Target, a bacterial pleckstrin homology domain-containing protein from Humibacillus sp. DSM 29435: MDRVGDVLTDDEDLVAIVATFQRLIAVTSRRLLLLEKSGDYSVIRNNQISSIEVSDGRGQEKFLKIYFGGGLSRTISVPGKRQATAIVSAAAR

Starting binder, a nanobody (VHH): QVQLVESGGGLVQAEGSLRLSCLVSGDIPSIYIAGWYRQAPGKQREFVARITSRGSTYYADSVRGRFTISKDNSKKTLYLQMGSLQPEDTAVYYCRLVGNFPYWGQGTQVTVSS

A model of the two together, with the target as the first chain:
Amino acid sequence: MDRVGDVLTDDEDLVAIVATFQRLIAVTSRRLLLLEKSGDYSVIRNNQISSIEVSDGRGQEKFLKIYFGGGLSRTISVPGKRQATAIVSAAAR
Amino acid sequence: QVQLVESGGGLVQAEGSLRLSCLVSGDIPSIYIAGWYRQAPGKQREFVARITSRGSTYYADSVRGRFTISKDNSKKTLYLQMGSLQPEDTAVYYCRLVGNFPYWGQGTQVTVSS
Repeated sequence: MDRVGDVLTDDEDLVAIVATFQRLIAVTSRRLLLLEKSGDYSVIRNNQISSIEVSDGRGQEKFLKIYFGGGLSRTISVPGKRQATAIVSAAAR
Repeated sequence: QVQLVESGGGLVQAEGSLRLSCLVSGDIPSIYIAGWYRQAPGKQREFVARITSRGSTYYADSVRGRFTISKDNSKKTLYLQMGSLQPEDTAVYYCRLVGNFPYWGQGTQVTVSS
């Protein structure tokens, strides 16, 4: 969606845009932007991620369980391995 | 896969104009952000302009009002029209496209003499 361009800062590198059934995920050098179909968005800062677990869904779908410090986590789905790798790679930087 | 090839760089006098092109080949995703970055000798690469797949444009403060980013979907080409060029605009200019993967061009040199 064009809203990804609206929220990027000048010195923030966009690494990937991942389209899923539920949302658009922008992967940047600093954060994950979860853009909902409503136009709302949420942010997961890369430096707040402690680990990511990848598991299989239906077909080629992958689930990413993203752990923050303090035992908090969030699970997102992506359509395939390529998209999961992009998010995991960006978070490890 | 996507490949990006820049052209149109060169030597130009201060206050002159130049138009850069970026030919995009391969499987272009329906959702992307494309743009131009530049790197001057001894400096970090910096953002110049970006355009989304839907056509929204964004500019760095240093080029706003002087540069215009555009695209032609039928020609698979991204453009940067540069006007009122100054010596400080001297840099290698890189085309970038980000969809499910980030892609860079090889760069084209722009040199602005006083």

The site combines the target's acidic N-terminal stretch, including D2, D6, D10 and D13, with a hydrophobic patch around its L14, V15, A16 and I17. The binder's CDR2 and framework meet the acidic stretch, while CDR1 and CDR3 cover the patch. Each chain is numbered sequentially, without an antibody numbering scheme.

All structures and outcomes here come from computation, not from laboratory measurement. Each trial makes replacements in the binder and compares the result with the incumbent, the best design so far.

## Trial 1

Q: What does R50Q/G55T, in CDR2, do to the starting design?

A: It is expected to reduce affinity. The binder's R50 lies against target L8, while G55 has no lasting contact. The variant cannot be placed reliably, and either replacement could be responsible.

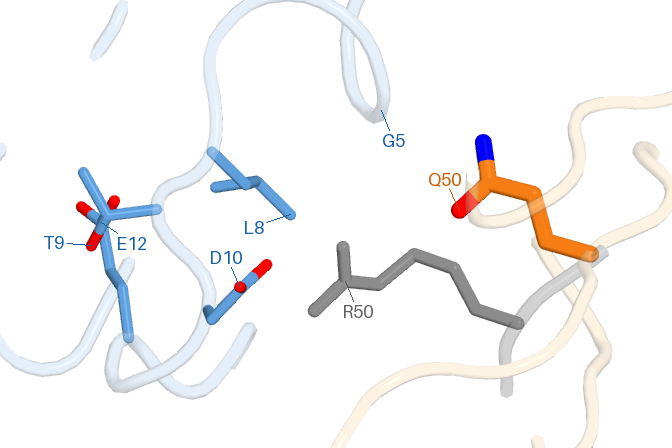
R50Q near target L8 and D10, with the old side chain gray, the new one orange and target residues blue. Only one of the repeated predictions is pictured each time, with dashes for its possible hydrogen bonds; the text goes by what most predictions agree on, which may be fewer bonds.

## Trial 2

Q: How does Y58M, also in CDR2, compare?

A: It ranks worse. The tyrosine rests on target G5 and D6 and hydrogen-bonds to D6. The variant's pose is uncertain, but methionine has neither ring nor hydroxyl, which plausibly explains the loss.

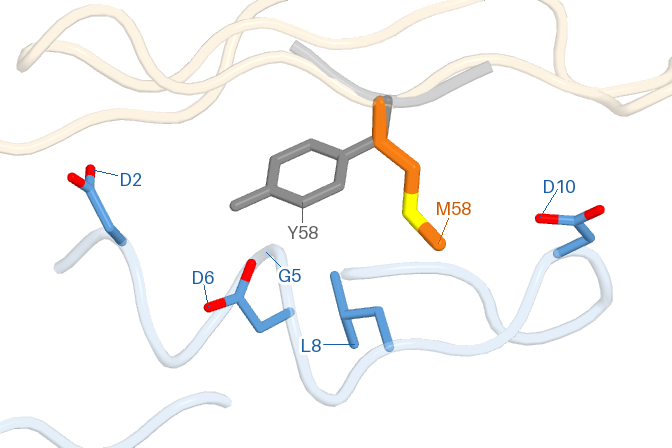
Y58M near target G5 and D6.

## Trial 3

Q: What follows from two serines in CDR2, R50S/T52S?

A: The variant is expected to be a weaker binder. R50 contacts target L8, and T52 sits against target D2 and hydrogen-bonds to it. Serine shortens both side chains, but no dependable pose shows which change matters.

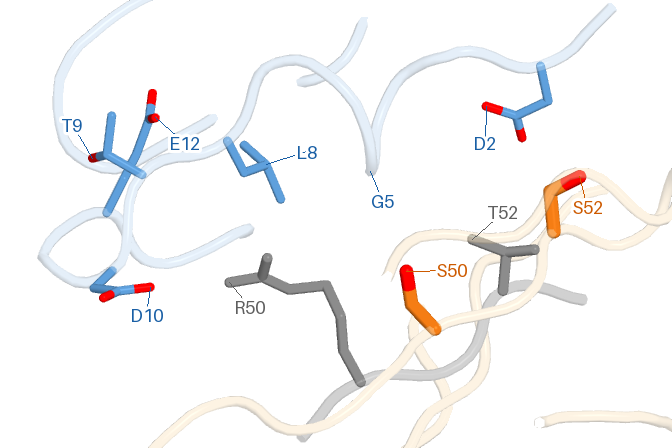
R50S/T52S near target D2, L8 and D10.

## Trial 4

Q: What is the effect of I31V in CDR1?

A: The ranking is about the same, so the incumbent stays. Isoleucine contacts target L24, whereas the smaller valine meets target M1. One hydrophobic contact seems to substitute for another.

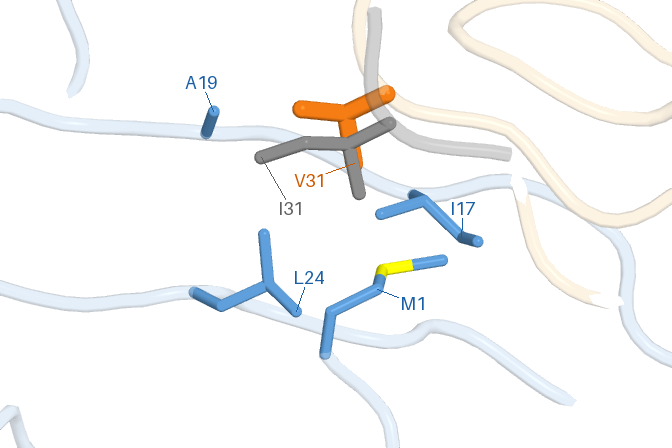
I31V near target M1 and L24.

## Trial 5

Q: How does R50T fare alone?

A: It ranks worse. No reliable pose emerges, but this time the loss belongs to position 50. Glutamine, serine and threonine are all shorter and uncharged, suggesting that arginine's reach to target L8, or its charge near the acidic stretch, is useful.

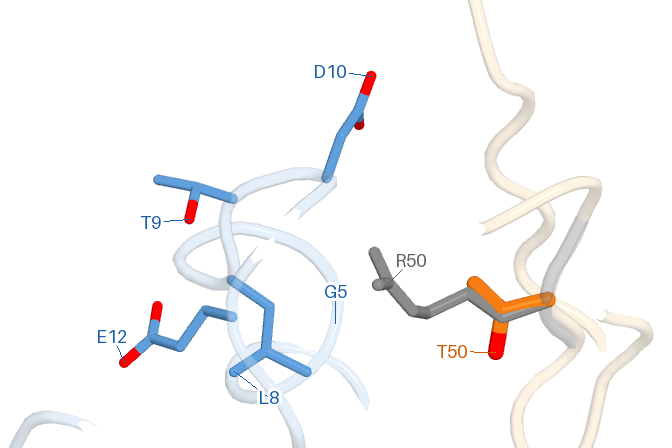
R50T laid onto the earlier design's pose, near target L8 and D10.

## Trial 6

Q: What does a larger ring in CDR1, Y32W, do?

A: It is expected to leave affinity about unchanged and is not kept. Tyrosine only grazes target I17, and tryptophan only grazes I17 and M1. The binder's T52 and R54 stop packing against target D2, while T52 gains M1, apparently an even exchange.

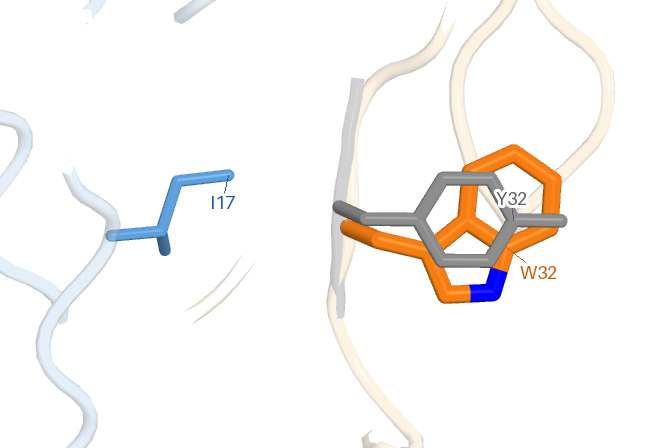
Y32W beside target I17.

## Trial 7

Q: What comes of S56R/N100L, spanning CDR2 and CDR3?

A: The pair is expected to enhance affinity and becomes the incumbent. S56 hydrogen-bonds to target D2; arginine gives up that bond but lies along D2 and R3 and forms a salt bridge with D6, despite R3's like charge.

In CDR3, N100 only brushes the target, whereas leucine settles against its helical R82, Q83 and A86. A nonpolar side chain suits alanine and the carbon stems of the other two. Either replacement, or both, could supply the gain.

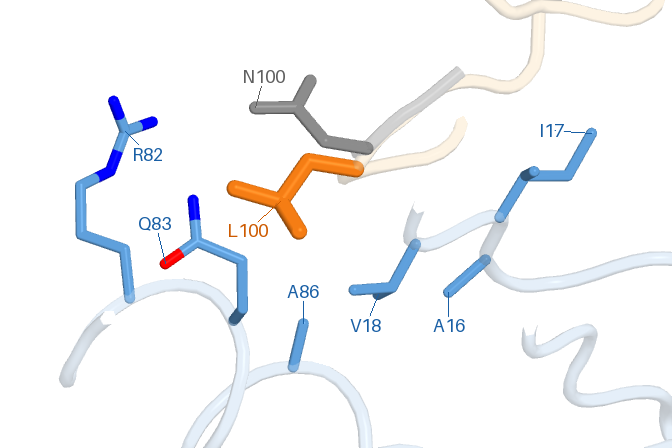
N100L near target R82, Q83 and A86.

## Trial 8

Q: How does R96N, at the base of CDR3, compare?

A: It ranks better and is carried forward. Arginine hydrogen-bonds to the backbone of target L14, while asparagine has no lasting target contact. The contacts do not explain the gain; perhaps accommodating a long, charged side chain costs more than its bond returns.

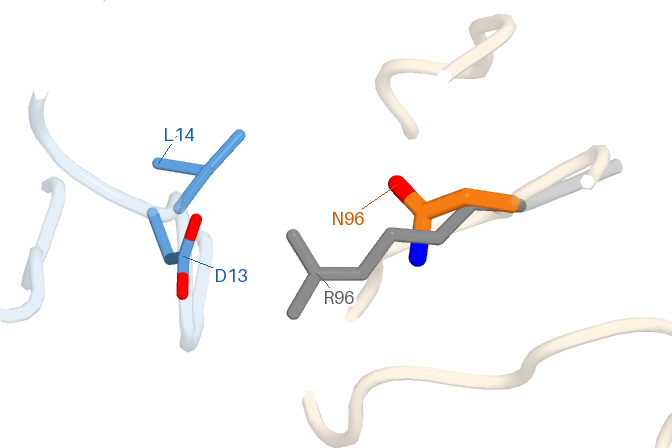
R96N near target D13 and L14.

## Trial 9

Q: What happens with L100W/P102V in CDR3?

A: The variant is expected to be a much weaker binder. In the incumbent, L100 fits against target R82, Q83 and A86, and P102 lightly touches target L14 and V15. Tryptophan might crowd the helix, or losing proline might loosen the loop; the pose is too uncertain to tell.

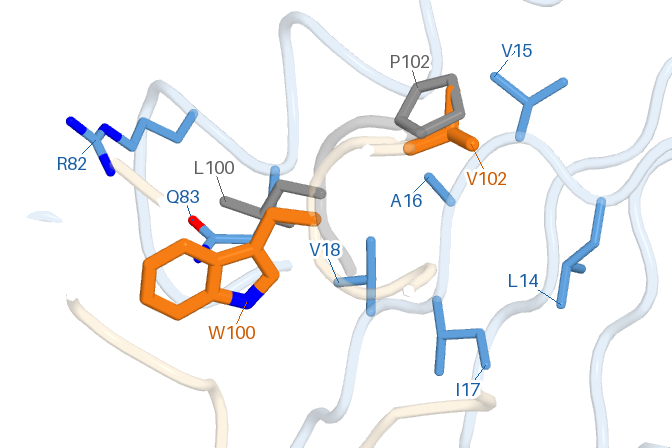
L100W/P102V near target V15, R82 and Q83.

## Trial 10

Q: Where does Y32F/G99W, in CDR1 and CDR3, rank?

A: It ranks far worse. Y32 has no lasting contact, F32 skims target I17, and W99 preserves glycine's backbone hydrogen bond with I17. These contacts leave the drop unexplained. Tryptophan's bulk may strain CDR3, but the tyrosine's lost hydroxyl cannot be excluded.

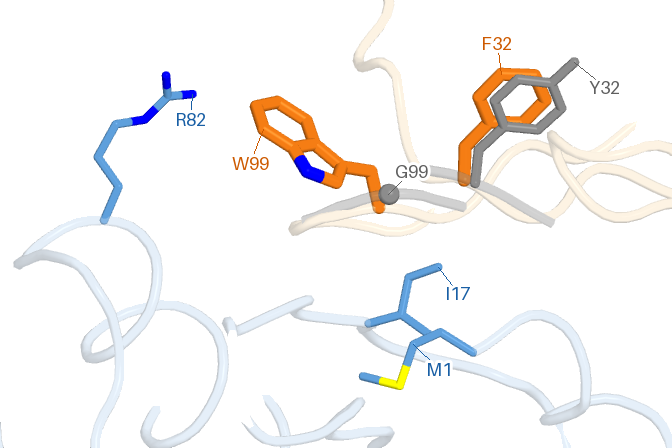
Y32F/G99W near target M1, I17 and R82.

## Trial 11

Q: What do larger hydrophobic residues in CDR3, V98M/P102F, do?

A: They are expected to reduce affinity sharply. V98 nestles against target L14, V15 and A16, with P102 at the edge of that patch. The variant has no trustworthy pose, so crowding and a change of loop shape both remain possible.

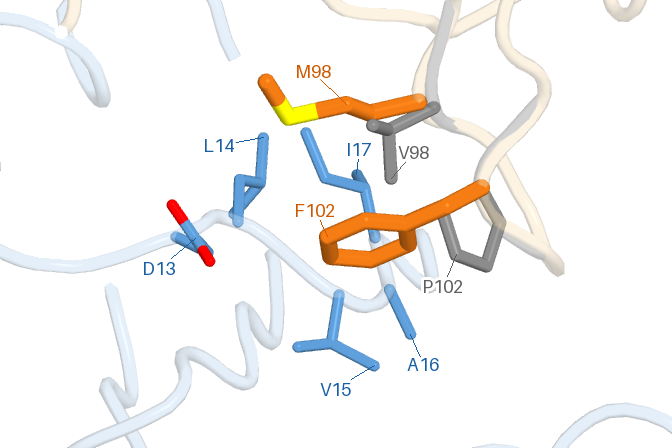
V98M/P102F laid onto the earlier design's pose, near target L14, V15 and A16.

## Trial 12

Q: How does I31V/R54G, in CDR1 and CDR2, fare?

A: It is expected to be a stronger binder and takes over as incumbent. Position 31 moves from target M1 to A19, and G54 only brushes target D2, against which arginine rests. I31V alone made little difference in trial 4, which points toward R54G, perhaps through glycine's backbone freedom. That trial used an earlier incumbent, however, so the credit is uncertain.

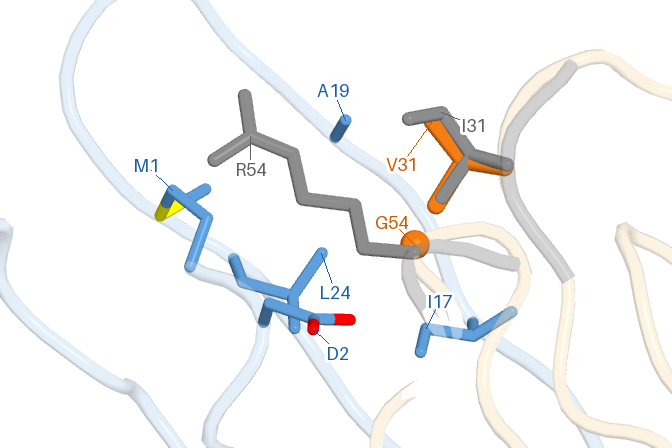
I31V/R54G near target M1, D2 and A19.

## Trial 13

Q: What does P102E do alone in CDR3?

A: It ranks far worse. Proline now sits against target V15, and the glutamate variant cannot be placed with confidence. As valine and phenylalanine also featured in large losses, charge may be only part of the cause; proline's ring probably helps shape the loop.

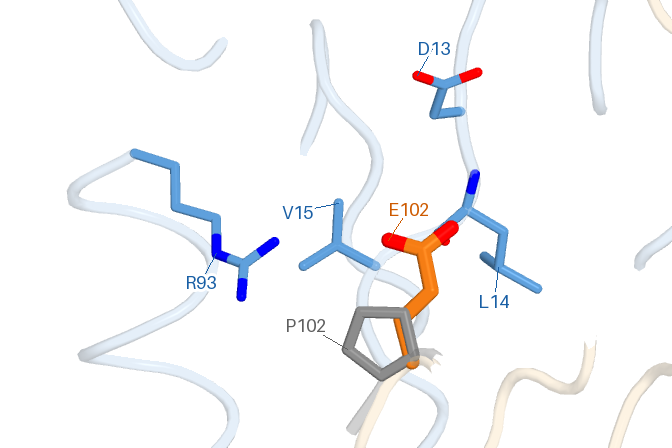
P102E laid onto the earlier design's pose, near target D13, L14 and V15.

## Trial 14

Q: What is the effect of R56S/P102L, in CDR2 and CDR3?

A: A large reduction in affinity is expected. Serine regains the hydrogen bond to target D2 but gives up the R3 contact and the D6 salt bridge. The binder's Y58 also stops hydrogen-bonding to D6, and L102 only skims target L14 and V15. Both loops seem to lose their hold, so neither replacement takes sole blame.

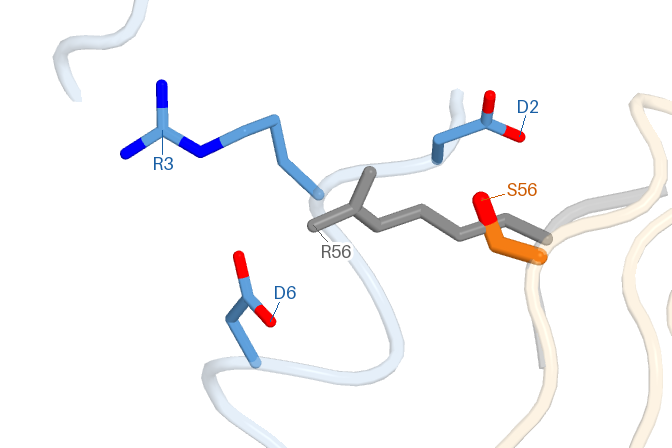
R56S near target D2, R3 and D6.

## Trial 15

Q: How does G54K/Y58G, within CDR2, compare?

A: It ranks worse. Lysine adds packing against target D2, but G58 loses the tyrosine's contact with target G5 and its hydrogen bonding to the side chain and backbone of D6. Given trial 2, the missing tyrosine is the likelier cause, though lysine may contribute.

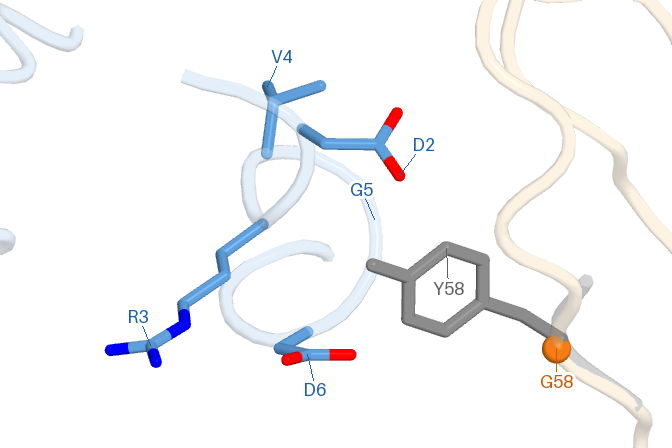
Y58G near target G5 and D6.

## Trial 16

Q: What follows from G99D in CDR3?

A: It ranks about level with the incumbent, which stays. The backbone hydrogen bond with target I17 persists, and the binder's R56 switches its salt bridge from target D6 to D2. Glycine thus appears dispensable here, since the bond needs only the main chain.

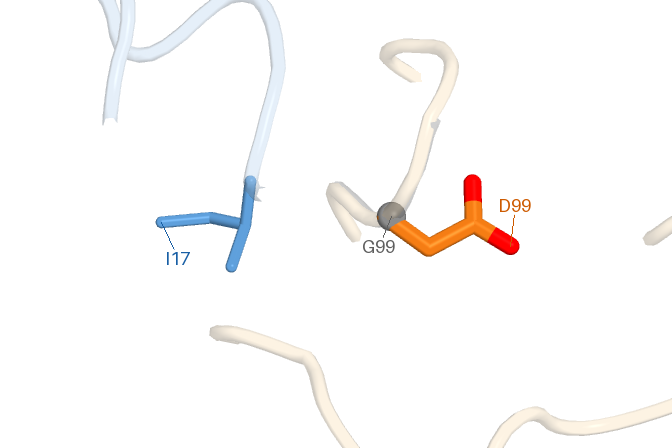
G99D beside target I17.

## Trial 17

Q: What comes of T52K/F101V, in CDR2 and CDR3?

A: The variant is expected to be a far weaker binder. Threonine hydrogen-bonds to target D2; lysine lies against D2, bonds to its backbone and adds a salt bridge. Yet the binder's R56 loses target R3, and Y58 loses its hydrogen bonding to target D6. Position 101 only grazes target V15 with either side chain. Lysine may displace its neighbors, or valine may support CDR3 less well.

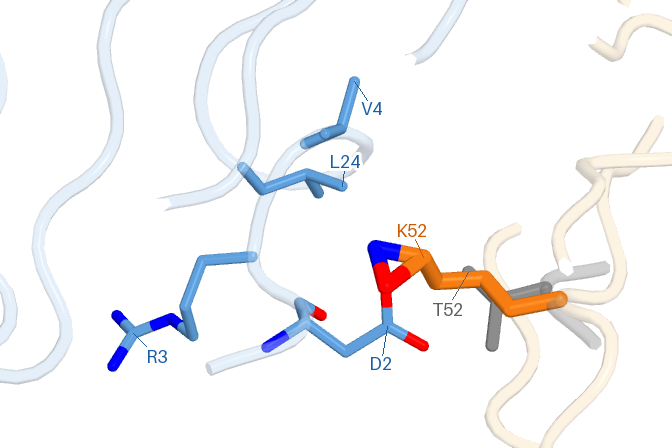
T52K near target D2, R3 and V4.

## Trial 18

Q: Where does R56S/F101Y, in CDR2 and CDR3, rank?

A: It ranks worse. Serine keeps only the packing against target D2, losing the R3 contact and D6 salt bridge, while Y101 grazes target V15 just as phenylalanine does. As in trial 14, the binder's Y58 stops hydrogen-bonding to D6. This suggests that R56 helps seat CDR2, although F101Y is not tested alone.

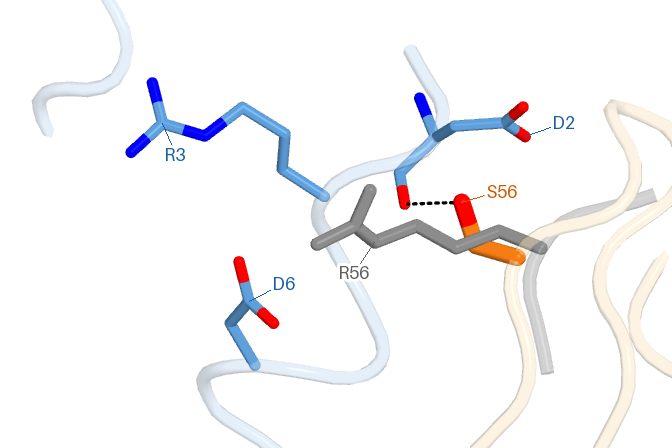
R56S near target D2, R3 and D6.

## The overall best design

The best design comes from trial 12 and carries I31V/R54G/S56R/R96N/N100L. It ranks far better than the start, and its interface is predicted with confidence.

Final sequence: QVQLVESGGGLVQAEGSLRLSCLVSGDIPSVYIAGWYRQAPGKQREFVARITSGGRTYYADSVRGRFTISKDNSKKTLYLQMGSLQPEDTAVYYCNLVGLFPYWGQGTQVTVSS

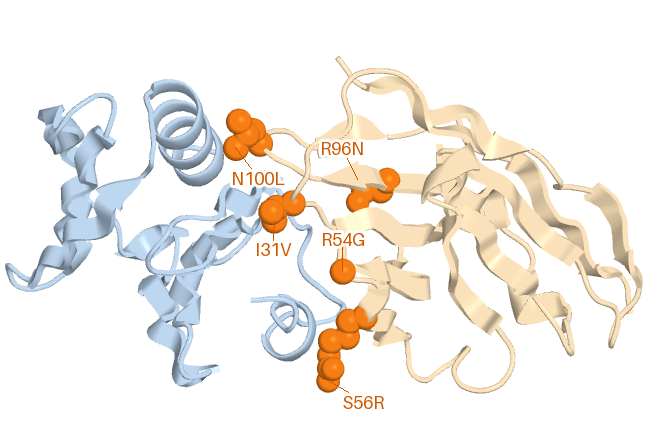
The final complex, with the target pale blue, the binder pale orange and side chains that differ from the start as orange spheres.

## What this target wants

Along the target's acidic stretch, the predictions favor long basic side chains and hydrogen-bond donors at particular binder positions: R50 against target L8, T52 bonding to D2, and R56 and Y58 together engaging D6. Framework R45 pairs with target D13 and F47 rests on D10, though neither is varied. More positive charge is not automatically favored, since the best design sheds R54 and R96.

Over the hydrophobic patch, they favor compact nonpolar residues: binder V31 on target A19, I33 on V4, L14 and I17, V98 on L14 through A16, and P102 on V15. Binder L100 extends this surface to the target helix at R82, Q83 and A86. Position 99 supplies a backbone bond to target I17 and accepts glycine or aspartate.

The predictions argue most clearly against replacing the binder's P102, R50 or Y58. Variants that remove R56, put lysine at 52, change F101 or add large hydrophobic side chains at 98 through 100 also rank worse, though always with a second replacement present.